# Study Guide: How a Nanobody Holds a Tyrosine-Rich Edge

The most distinctive residue at this site is an arginine in the binder's second CDR loop. It reaches into a bend of the target where a proline, a tyrosine, a serine and an aspartate follow one another closely, and it can engage all four at once.

The target is a DUF771 domain-containing protein from Carnobacteriaceae, and the binder is a nanobody of 112 residues. Structures and outcomes alike are computed, not measured: they are plausible forecasts from a structural model that no experiment has yet confirmed.

Target sequence: MQTLDIQVQVPEDHVLIKRTELDELKNNDLTGKVWEMKDLSQATRRSADWLKEYILYPYRSDLEAFVKYPRGKGDRWKFGAKQMSRWLEDHLEEVM

Starting nanobody sequence: EVQLVESGGGLVQAGGSLRLSCVASGITIANNILAWYRQPPGNERDWVATIRGTTLSYADSVKGRFTVSRDNAKNTLYLQMNSLEPEDTATYYCWDVTARIWGQGTLVTVSS

This is the structural model for those sequences.
């Protein structure tokens, strides 16, 4: 088997990345994703009870635009992942 | 010593009203985030209302019937409870989120 050496230029507005790196960037994009309480707990390293007592109810008026608060038994927490992540970044002192 | 003391609980008939007070001592609550919680008999503690600055929020089950307010001069948080129902029977606690302090609770019993 022979190999052929060719030179291919990458345009200045382009980069070469591995397929796996591109897939990771796509998976880390939160646009349109919905978190549940487990996801929020993992992202913040805080228990569900801590999050409810210190963040979710104290800031309900701000968060309810992208957080679904449970109304009763069997109803689950839902979070707009991108919006919630951005809110946490803007309120890092309260979370930490 | 720093403490929150609730008062104003008692026995009331359905449709009645009560006003709960939560007096703070040893801290100033004027700029703190404050909340009311309640624990029905044999159940977990449930969120009722929060006051943050001038912003008020309420659990759906009490919206339109309960009003949270604060009197900074008296260092006191209030919960006005109207149109009470038997399901409102609980021990009511005040919670200072900023100071991380719970009150000891006041019992409200609503009879049918």
């Amino acid at each position: 088997m022979q190999t052929l050496d060719i030179q291919v230029q990458v345009p200045e507005d382009h980069v070469l990345i591995k397929r796996t790196e591109l897939d990771e960037l796509k998976n880390n994009d939160l646009t349109g994703k919905v978190w549940e309480m487990k996801d929020l707990s993992q992202a913040t390293r805080r228990s569900a009870d801590w999050l409810k007592e210190y963040i979710l109810y104290p800031y309900r008026s701000d968060l309810e635009a992208f957080v679904k608060y449970p109304r009763g038994k069997g109803d689950r927490w839902k979070f707009g992942a991108k919006q919630m992540s951005r809110w946490l970044e803007d309120h890092l002192e309260e979370v930490m | 010593e720093v403490q929150l003391v609730e008062s104003g609980g008692g026995l009331v008939q359905a449709g009645g009203s009560l006003r709960l007070s939560c007096v703070a001592s040893g801290i100033t609550i004027a700029n703190n985030i404050l909340a009311w919680y309640r624990q029905p008999p044999g159940n977990e503690r449930d969120w009722v209302a929060t006051i943050r600055g001038t912003t008020l929020s309420y659990a759906d089950s009490v919206k339109g019937r309960f009003t949270v307010s604060r009197d900074n001069a008296k260092n006191t948080l209030y919960l006005q409870m109207n149109s009470l129902e038997p399901e409102d029977t609980a021990t009511y606690y005040c919670w200072d989120v900023t100071a991380r302090i719970w009150g000891q609770g006041t019992l409200v019993t609503v009879s049918s």

Numbering simply counts along each chain, so it differs from the usual antibody schemes. The starting design is the first reference. A mutant replaces it only if predicted to be better; otherwise the next mutant is built on the same reference.

In the starting model, the binder's Arg52 forms a salt bridge with the target's Asp62, hydrogen-bonds to Ser61 and to the backbone of Pro58, and lies against Tyr59. Around it, the binder's Thr50 touches the target's Pro58, Ile33 touches Pro58 and Tyr59, and CDR3 covers Tyr54.

## The Arg52 Site in CDR2

Q: Sort this pair of CDR2 edits into one of three bins, stronger binder, weaker binder or no change: threonine 50 to alanine with arginine 52 to asparagine.

A: Weaker binder, by a large predicted margin. The model no longer finds a dependable placement for either residue. Arg52 had paired with the target's Asp62, while Thr50 had rested on Pro58. Asparagine is shorter and uncharged, so it probably cannot replace the salt bridge, though the pair doesn't show how much the alanine adds.

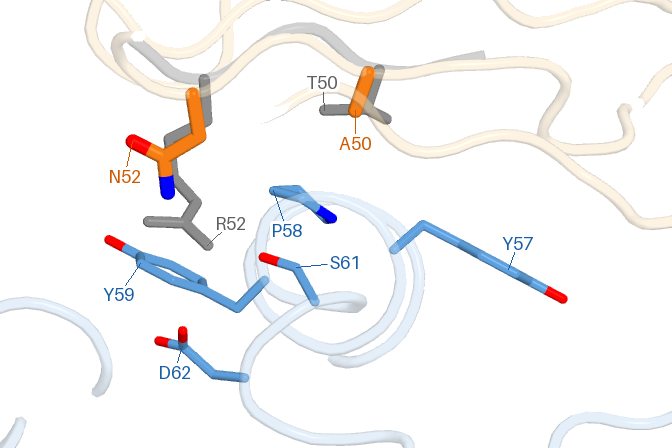
Close-up of threonine 50 to alanine and arginine 52 to asparagine, old side chains gray and new ones orange, near the target's Pro58, Tyr59, Ser61 and Asp62 in blue. Each close-up shows one of several predicted models, with close polar atoms joined by dashes; the discussion ignores those that don't recur across predictions.

Q: What happens to binding of the target when the binder carries arginine 52 to glutamine and alanine 59 to valine, both in CDR2?

A: Binding probably deteriorates, and severely. No trustworthy pose remains. Ala59 had only grazed the target's Arg60, whereas Arg52 held Pro58, Tyr59, Ser61 and Asp62. Glutamine is polar but carries no charge, which likely costs the attraction to Asp62; valine's share is unknown.

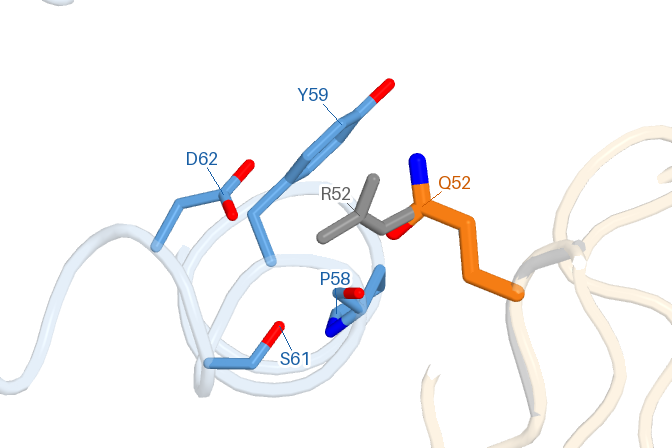
Close-up of arginine 52 to glutamine, with the mutant laid onto the reference's pose, near the target's Pro58, Tyr59, Ser61 and Asp62.

Q: Before I put arginine 52 to leucine and threonine 55 to tyrosine on the order sheet, tell me: do they hurt binding to the target?

A: Yes, binding is predicted to suffer badly. The modelled binder moves to another part of the target, where Leu52 lies against Leu88, Glu89 and Leu92, and Tyr55 against Leu92 and Met96. In the reference, Thr55 had merely brushed the target's Ser61. Leucine is greasy and uncharged, so it presumably has little to offer Asp62.

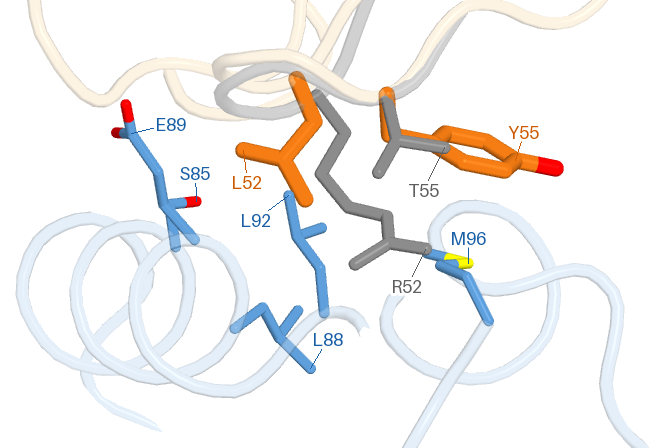
Close-up of arginine 52 to leucine and threonine 55 to tyrosine, with the old binder laid onto the new pose, near the target's Leu88, Glu89, Leu92 and Met96.

## Where CDR2 and CDR3 Flank the Loop

Q: I'm planning to introduce serine 57 to isoleucine in CDR2 and valine 97 to leucine in CDR3. What happens to binding?

A: Binding decreases sharply, according to the prediction, and the complex has no reliable pose. Val97 had been in contact with the target's Tyr54 and Pro58, while Ser57 only skimmed Tyr57 and Arg60. Both new side chains are bulkier, so crowding is a possible cause, but the result cannot be assigned to either one.

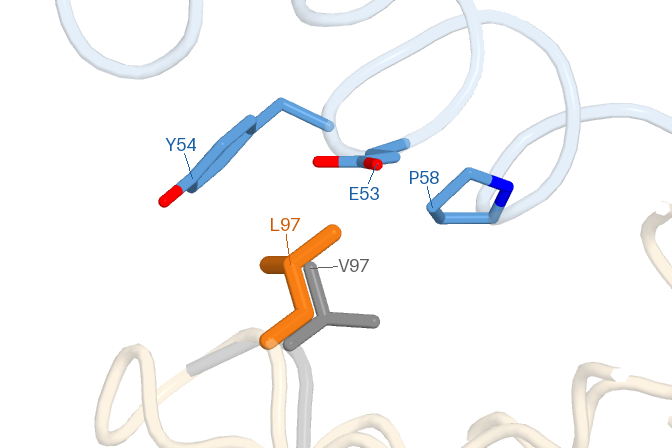
Close-up of valine 97 to leucine near the target's Glu53, Tyr54 and Pro58.

Q: Is the combination of serine 57 to glutamate and valine 97 to isoleucine a gain-of-affinity substitution?

A: No, it is predicted to reduce affinity, plainly though not drastically. Glu57 gains hydrogen bonds to the target's Ser61 and to the backbones of Arg60 and Ser61, and the backbone of the binder's Tyr58 now bonds to Arg60. Ile97 keeps Val97's contacts with Tyr54 and Pro58. Meanwhile, Ile33 loses Pro58 and Tyr59, and Arg52 loses its bond to Ser61. The new polar contacts apparently don't repay those losses.

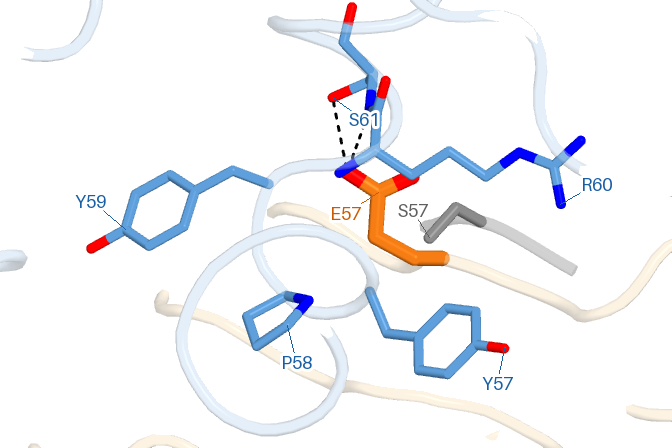
Close-up of serine 57 to glutamate near the target's Tyr57, Pro58, Tyr59, Arg60 and Ser61.

## Around the Pro58 Turn

Q: Does pairing arginine 52 to glutamine with threonine 55 to isoleucine, both in CDR2, favour binding or disfavour it?

A: It disfavours binding strongly, by prediction. Neither new residue can be placed with confidence. Thr55 had little contact to lose, just a light touch on the target's Ser61, while Arg52 had its full set. As before, glutamine's missing charge is a likely reason, with isoleucine's effect unresolved.

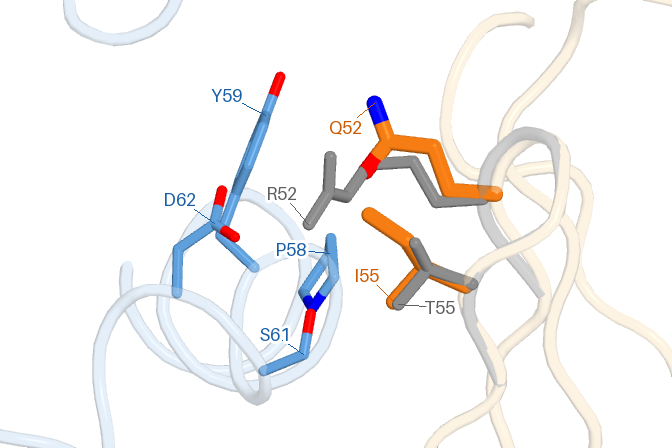
Close-up of arginine 52 to glutamine and threonine 55 to isoleucine, with the mutant laid onto the reference's pose, near the target's Pro58, Tyr59, Ser61 and Asp62.

Q: Stronger binder, weaker binder or no change: where do you sort isoleucine 33 to valine in CDR1 with threonine 50 to arginine in CDR2?

A: Weaker binder, with a large predicted drop and no settled pose. Ile33 had covered the target's Pro58 and Tyr59, and Thr50 had sat against Pro58. Arginine is far larger than threonine and charged, so it probably fits poorly beside a proline. Valine is only slightly smaller than isoleucine, but its part is not isolated.

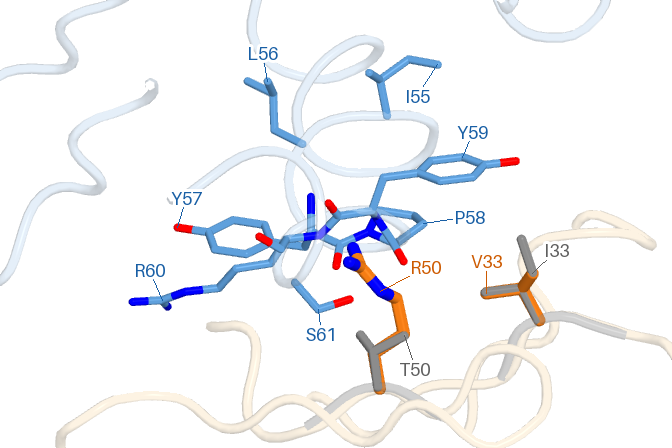
Close-up of isoleucine 33 to valine and threonine 50 to arginine, with the mutant laid onto the reference's pose, near the target's Tyr57, Pro58, Tyr59 and Arg60.

Q: What happens to binding when the nanobody carries arginine 52 to proline and serine 57 to aspartate in CDR2?

A: Binding probably deteriorates a great deal, and the model commits to no pose. Proline has neither the charge nor the reach that let Arg52 engage the target's Asp62, Ser61 and Pro58. That loss is the likelier explanation, since Ser57 had made only glancing contact with Tyr57 and Arg60, but aspartate may contribute.

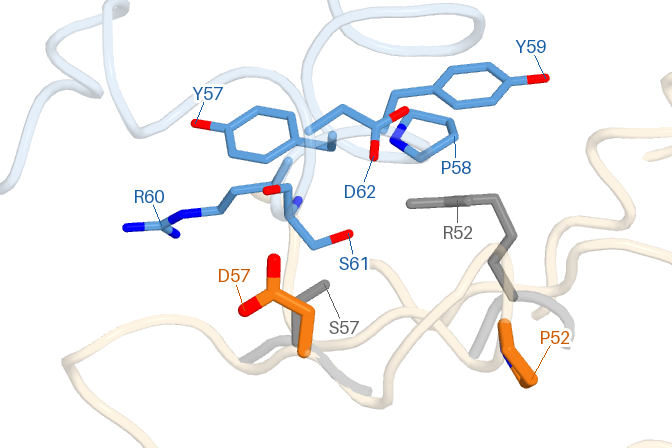
Close-up of arginine 52 to proline and serine 57 to aspartate near the target's Pro58, Tyr59, Arg60, Ser61 and Asp62.

## CDR3 Against Tyr54

Q: Before I put tryptophan 95 to glutamine and arginine 100 to lysine on the order sheet, tell me: do these CDR3 edits hurt binding?

A: No, they are predicted to help, by a clear margin. Trp95 had stacked its bulk on the target's Tyr54; Gln95 instead hydrogen-bonds to the backbone of Glu53. Lys100 stays against Tyr54, as Arg100 did. Exchanging a greasy contact for a polar one may suit this edge, though the two edits are not separated. Both are carried forward, and this mutant becomes the reference.

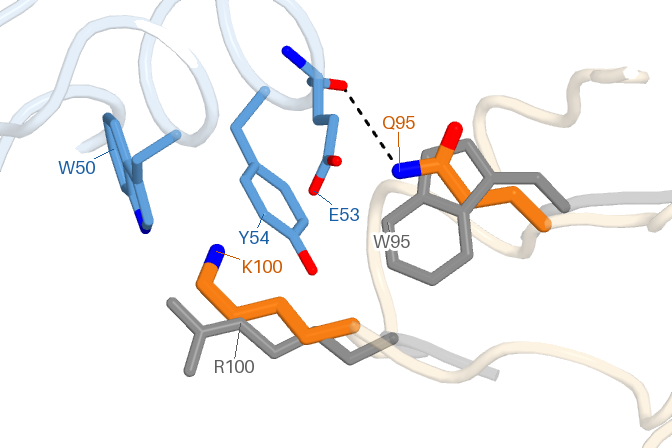
Close-up of tryptophan 95 to glutamine and arginine 100 to lysine near the target's Trp50, Glu53 and Tyr54.

## Back to the CDR2 Rim

Q: I'm planning to introduce arginine 52 to valine and serine 57 to glycine. What happens to binding?

A: Binding is expected to fall steeply, with no pose the model trusts. In the new reference, Arg52 still holds the target's Pro58, Tyr59, Ser61 and Asp62, while Ser57 just reaches Tyr57. Valine is short and nonpolar, so it likely forfeits the salt bridge and hydrogen bonds. Glycine removes a side chain that was doing little here.

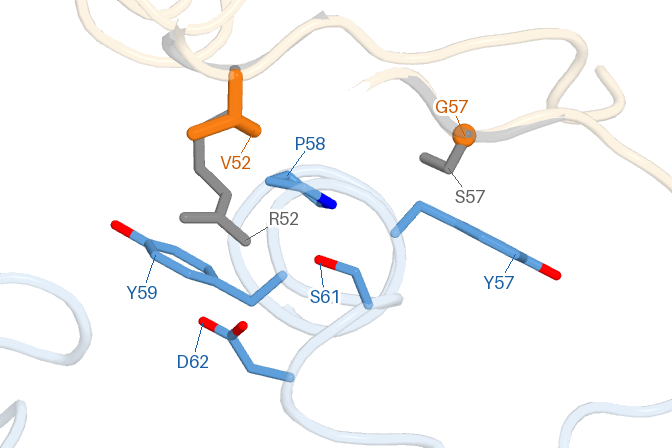
Close-up of arginine 52 to valine and serine 57 to glycine, with the mutant laid onto the reference's pose, near the target's Tyr57, Pro58, Tyr59, Ser61 and Asp62.

Q: Is isoleucine 29 to leucine in CDR1, together with serine 57 to threonine in CDR2, a gain-of-affinity change?

A: Yes, affinity is predicted to improve clearly. The contacts explain little of it: residue 29 has no steady contact with the target before or after, and Thr57 touches Tyr57 and Ser61 only lightly, where Ser57 grazed Tyr57 alone. Threonine's slightly larger side chain may help at the rim. Both edits are kept, and the reference now carries them along with Gln95 and Lys100.

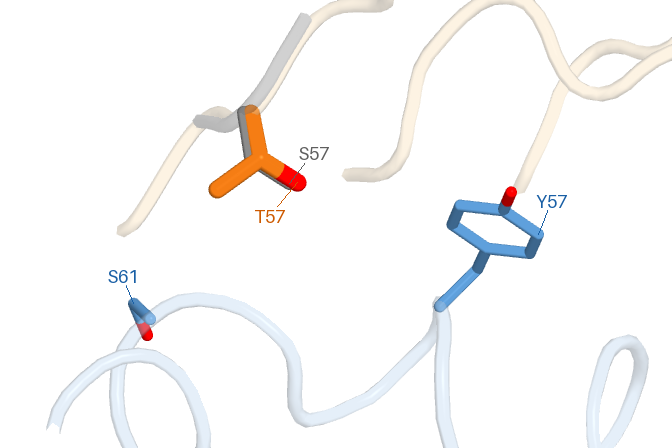
Close-up of serine 57 to threonine near the target's Tyr57 and Ser61.

Q: Does combining threonine 50 to serine with threonine 57 to valine favour binding or disfavour it?

A: It disfavours it, with a large predicted loss. Ser50 only skims the target's Tyr57 and Pro58, where Thr50 had rested firmly on Pro58. Val57 gains a fuller contact with Ser61. Serine lacks threonine's methyl group, which may weaken the hold on Pro58, but these modest shifts don't fully account for so big a drop.

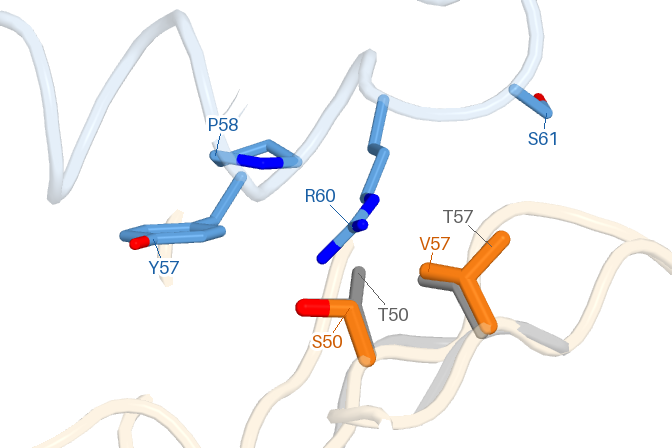
Close-up of threonine 50 to serine and threonine 57 to valine near the target's Tyr57, Pro58, Arg60 and Ser61.

## Large and Rigid Residues in CDR2

Q: Sort arginine 52 to tryptophan plus tyrosine 58 to aspartate: stronger binder, weaker binder or no change?

A: Weaker binder, again by a wide predicted margin. The binder adopts a different pose, with Trp52 against the target's Val34, Phe66, Lys78, Phe79 and Gly80. There, Asp58 forms a salt bridge with Arg71 and also bonds to it through its backbone; Tyr58 had just brushed Arg60. Tryptophan is big and uncharged, so it probably cannot stand in for arginine beside Asp62.

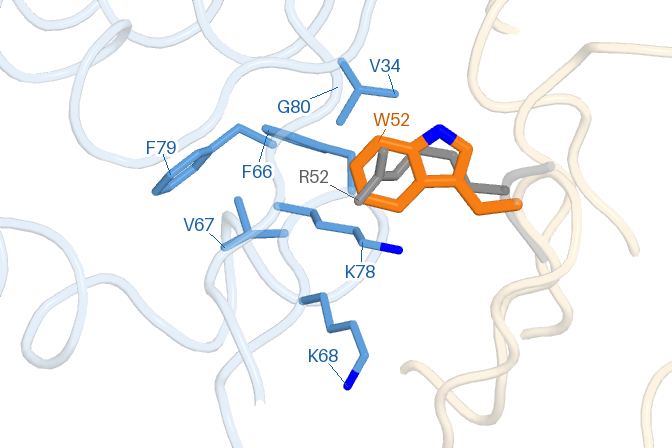
Close-up of arginine 52 to tryptophan, with the old binder laid onto the new pose, near the target's Val34, Phe66, Lys78, Phe79 and Gly80.

Q: What becomes of binding when the binder carries threonine 50 to proline and arginine 52 to tyrosine?

A: Binding probably deteriorates heavily, and the pose is lost to uncertainty. Thr50's contact with the target's Pro58 and Arg52's whole network are both put at risk. Tyrosine can hydrogen-bond but has no positive charge for Asp62, a likely weakness. Proline's own effect stays hidden.

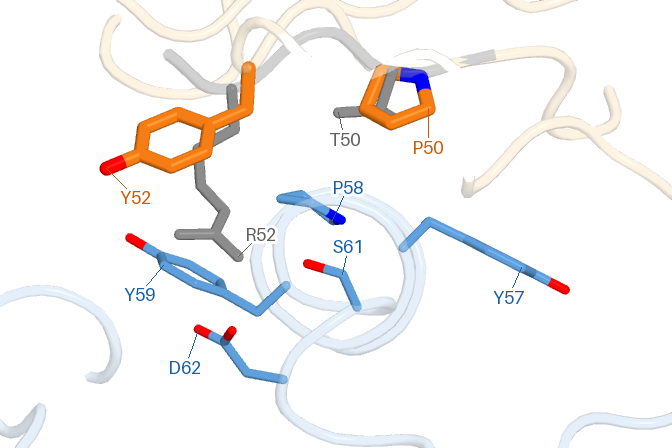
Close-up of threonine 50 to proline and arginine 52 to tyrosine, with the mutant laid onto the reference's pose, near the target's Tyr57, Pro58, Tyr59, Ser61 and Asp62.

## CDR3 and CDR1 Over the Tyrosines

Q: Before I put threonine 50 to serine and valine 97 to aspartate on the order sheet, tell me: is binding to the target harmed?

A: Yes, it is predicted to suffer greatly, with no firm pose. Val97 had been nestled against the target's Tyr54 and Pro58. Aspartate puts a negative charge where a small greasy side chain had been, which is probably unfavourable. The serine edit may add to the damage.

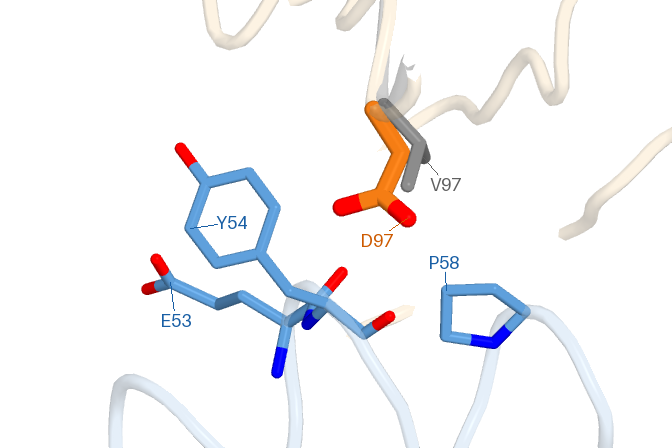
Close-up of valine 97 to aspartate, with the mutant laid onto the reference's pose, near the target's Glu53, Tyr54 and Pro58.

Q: I'm planning to introduce tyrosine 58 to phenylalanine in CDR2 and lysine 100 to histidine in CDR3. What happens to binding?

A: Binding stays about level, according to the model, so the reference is unchanged. Phe58 grazes the target's Arg60 just as Tyr58 did, and His100 remains against Tyr54 like Lys100. With the contacts preserved, a flat result is unsurprising, although two small opposing effects could also cancel.

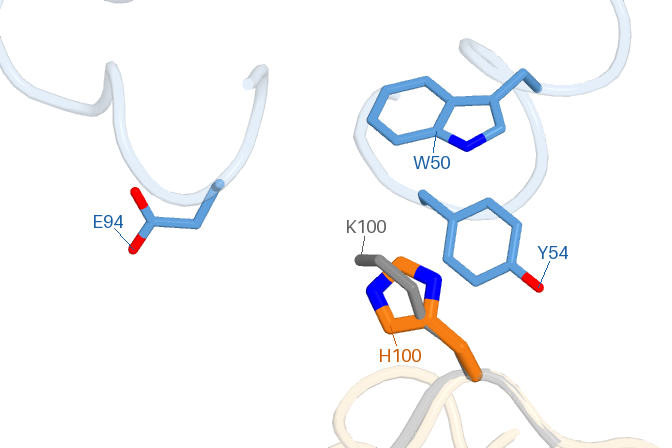
Close-up of lysine 100 to histidine near the target's Trp50, Tyr54 and Glu94.

Q: Is isoleucine 33 to tryptophan in CDR1, joined with lysine 100 to methionine in CDR3, a gain-of-affinity substitution?

A: No, it is predicted to reduce affinity severely, and no reliable pose emerges. Ile33 had covered the target's Pro58 and Tyr59, and Lys100 had lain on Tyr54. Tryptophan is much larger than isoleucine and may not fit the same space. Whether methionine also matters cannot be told from this pair.

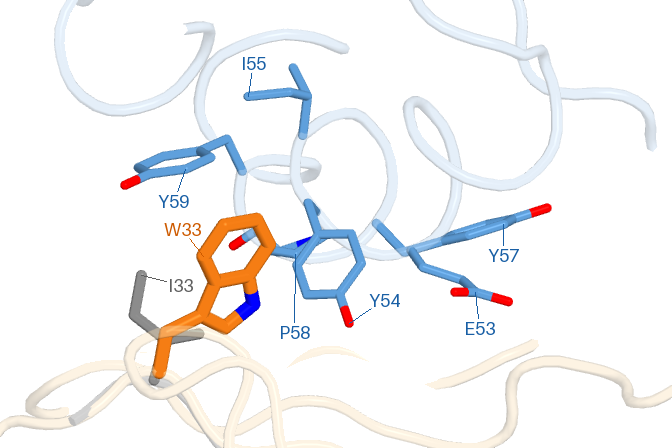
Close-up of isoleucine 33 to tryptophan, with the mutant laid onto the reference's pose, near the target's Tyr54, Tyr57, Pro58 and Tyr59.

## The Whole Interface

The best design overall is the last reference. It differs from the start by isoleucine 29 to leucine, serine 57 to threonine, tryptophan 95 to glutamine and arginine 100 to lysine, and is predicted to bind better than the start. Confidence in its modelled interface is moderate.

Final nanobody sequence: EVQLVESGGGLVQAGGSLRLSCVASGITLANNILAWYRQPPGNERDWVATIRGTTLTYADSVKGRFTVSRDNAKNTLYLQMNSLEPEDTATYYCQDVTAKIWGQGTLVTVSS

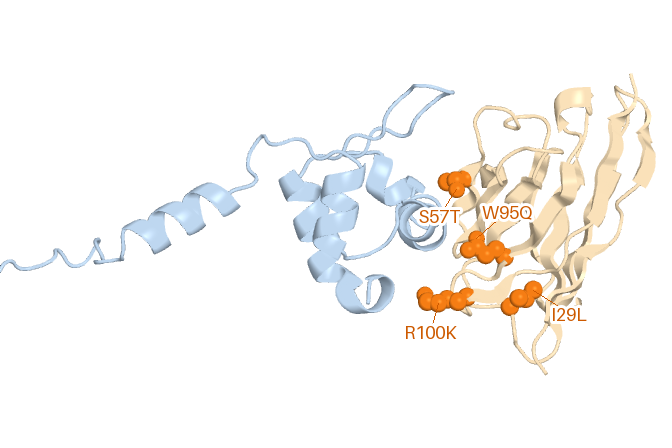
The whole final complex, target pale blue and binder pale orange, with the side chains that differ from the start shown as orange spheres.

## What This Target Wants From a Binder

The predictions most consistently favor arginine at binder position 52, where its charge and reach serve the target's Asp62, Ser61, Pro58 and Tyr59. Asparagine, glutamine, leucine, proline, valine, tryptophan and tyrosine all accompany large predicted losses. Each came with a second edit, but the partners vary while the result does not.

Position 50 seems to want threonine against the target's Pro58. Alanine, serine, arginine and proline all appear in much weaker mutants, though always in company. Position 33 likewise favors isoleucine over Pro58 and Tyr59, with valine and tryptophan tested only in pairs.

At position 97, a compact greasy residue is the safest choice beside Tyr54 and Pro58. Valine is the best seen; isoleucine keeps its contacts, yet sits in a weaker mutant. Leucine and aspartate fare worse still, again with partners.

Position 95 can be polar: glutamine reaches the backbone of Glu53, in a pair predicted to improve binding. Position 100 tolerates arginine, lysine or histidine against Tyr54, while methionine remains unresolved. At position 57, threonine belongs to an improved pair, and extra hydrogen bonds from glutamate bring no net gain in theirs.

The binder's Trp47, Asp60 and Trp102 also contact the target but were never varied, so keeping them is caution rather than a tested lesson. Above all, the predictions favor guarding the Arg52 network and the snug contacts around Pro58, and making changes at the rim one at a time.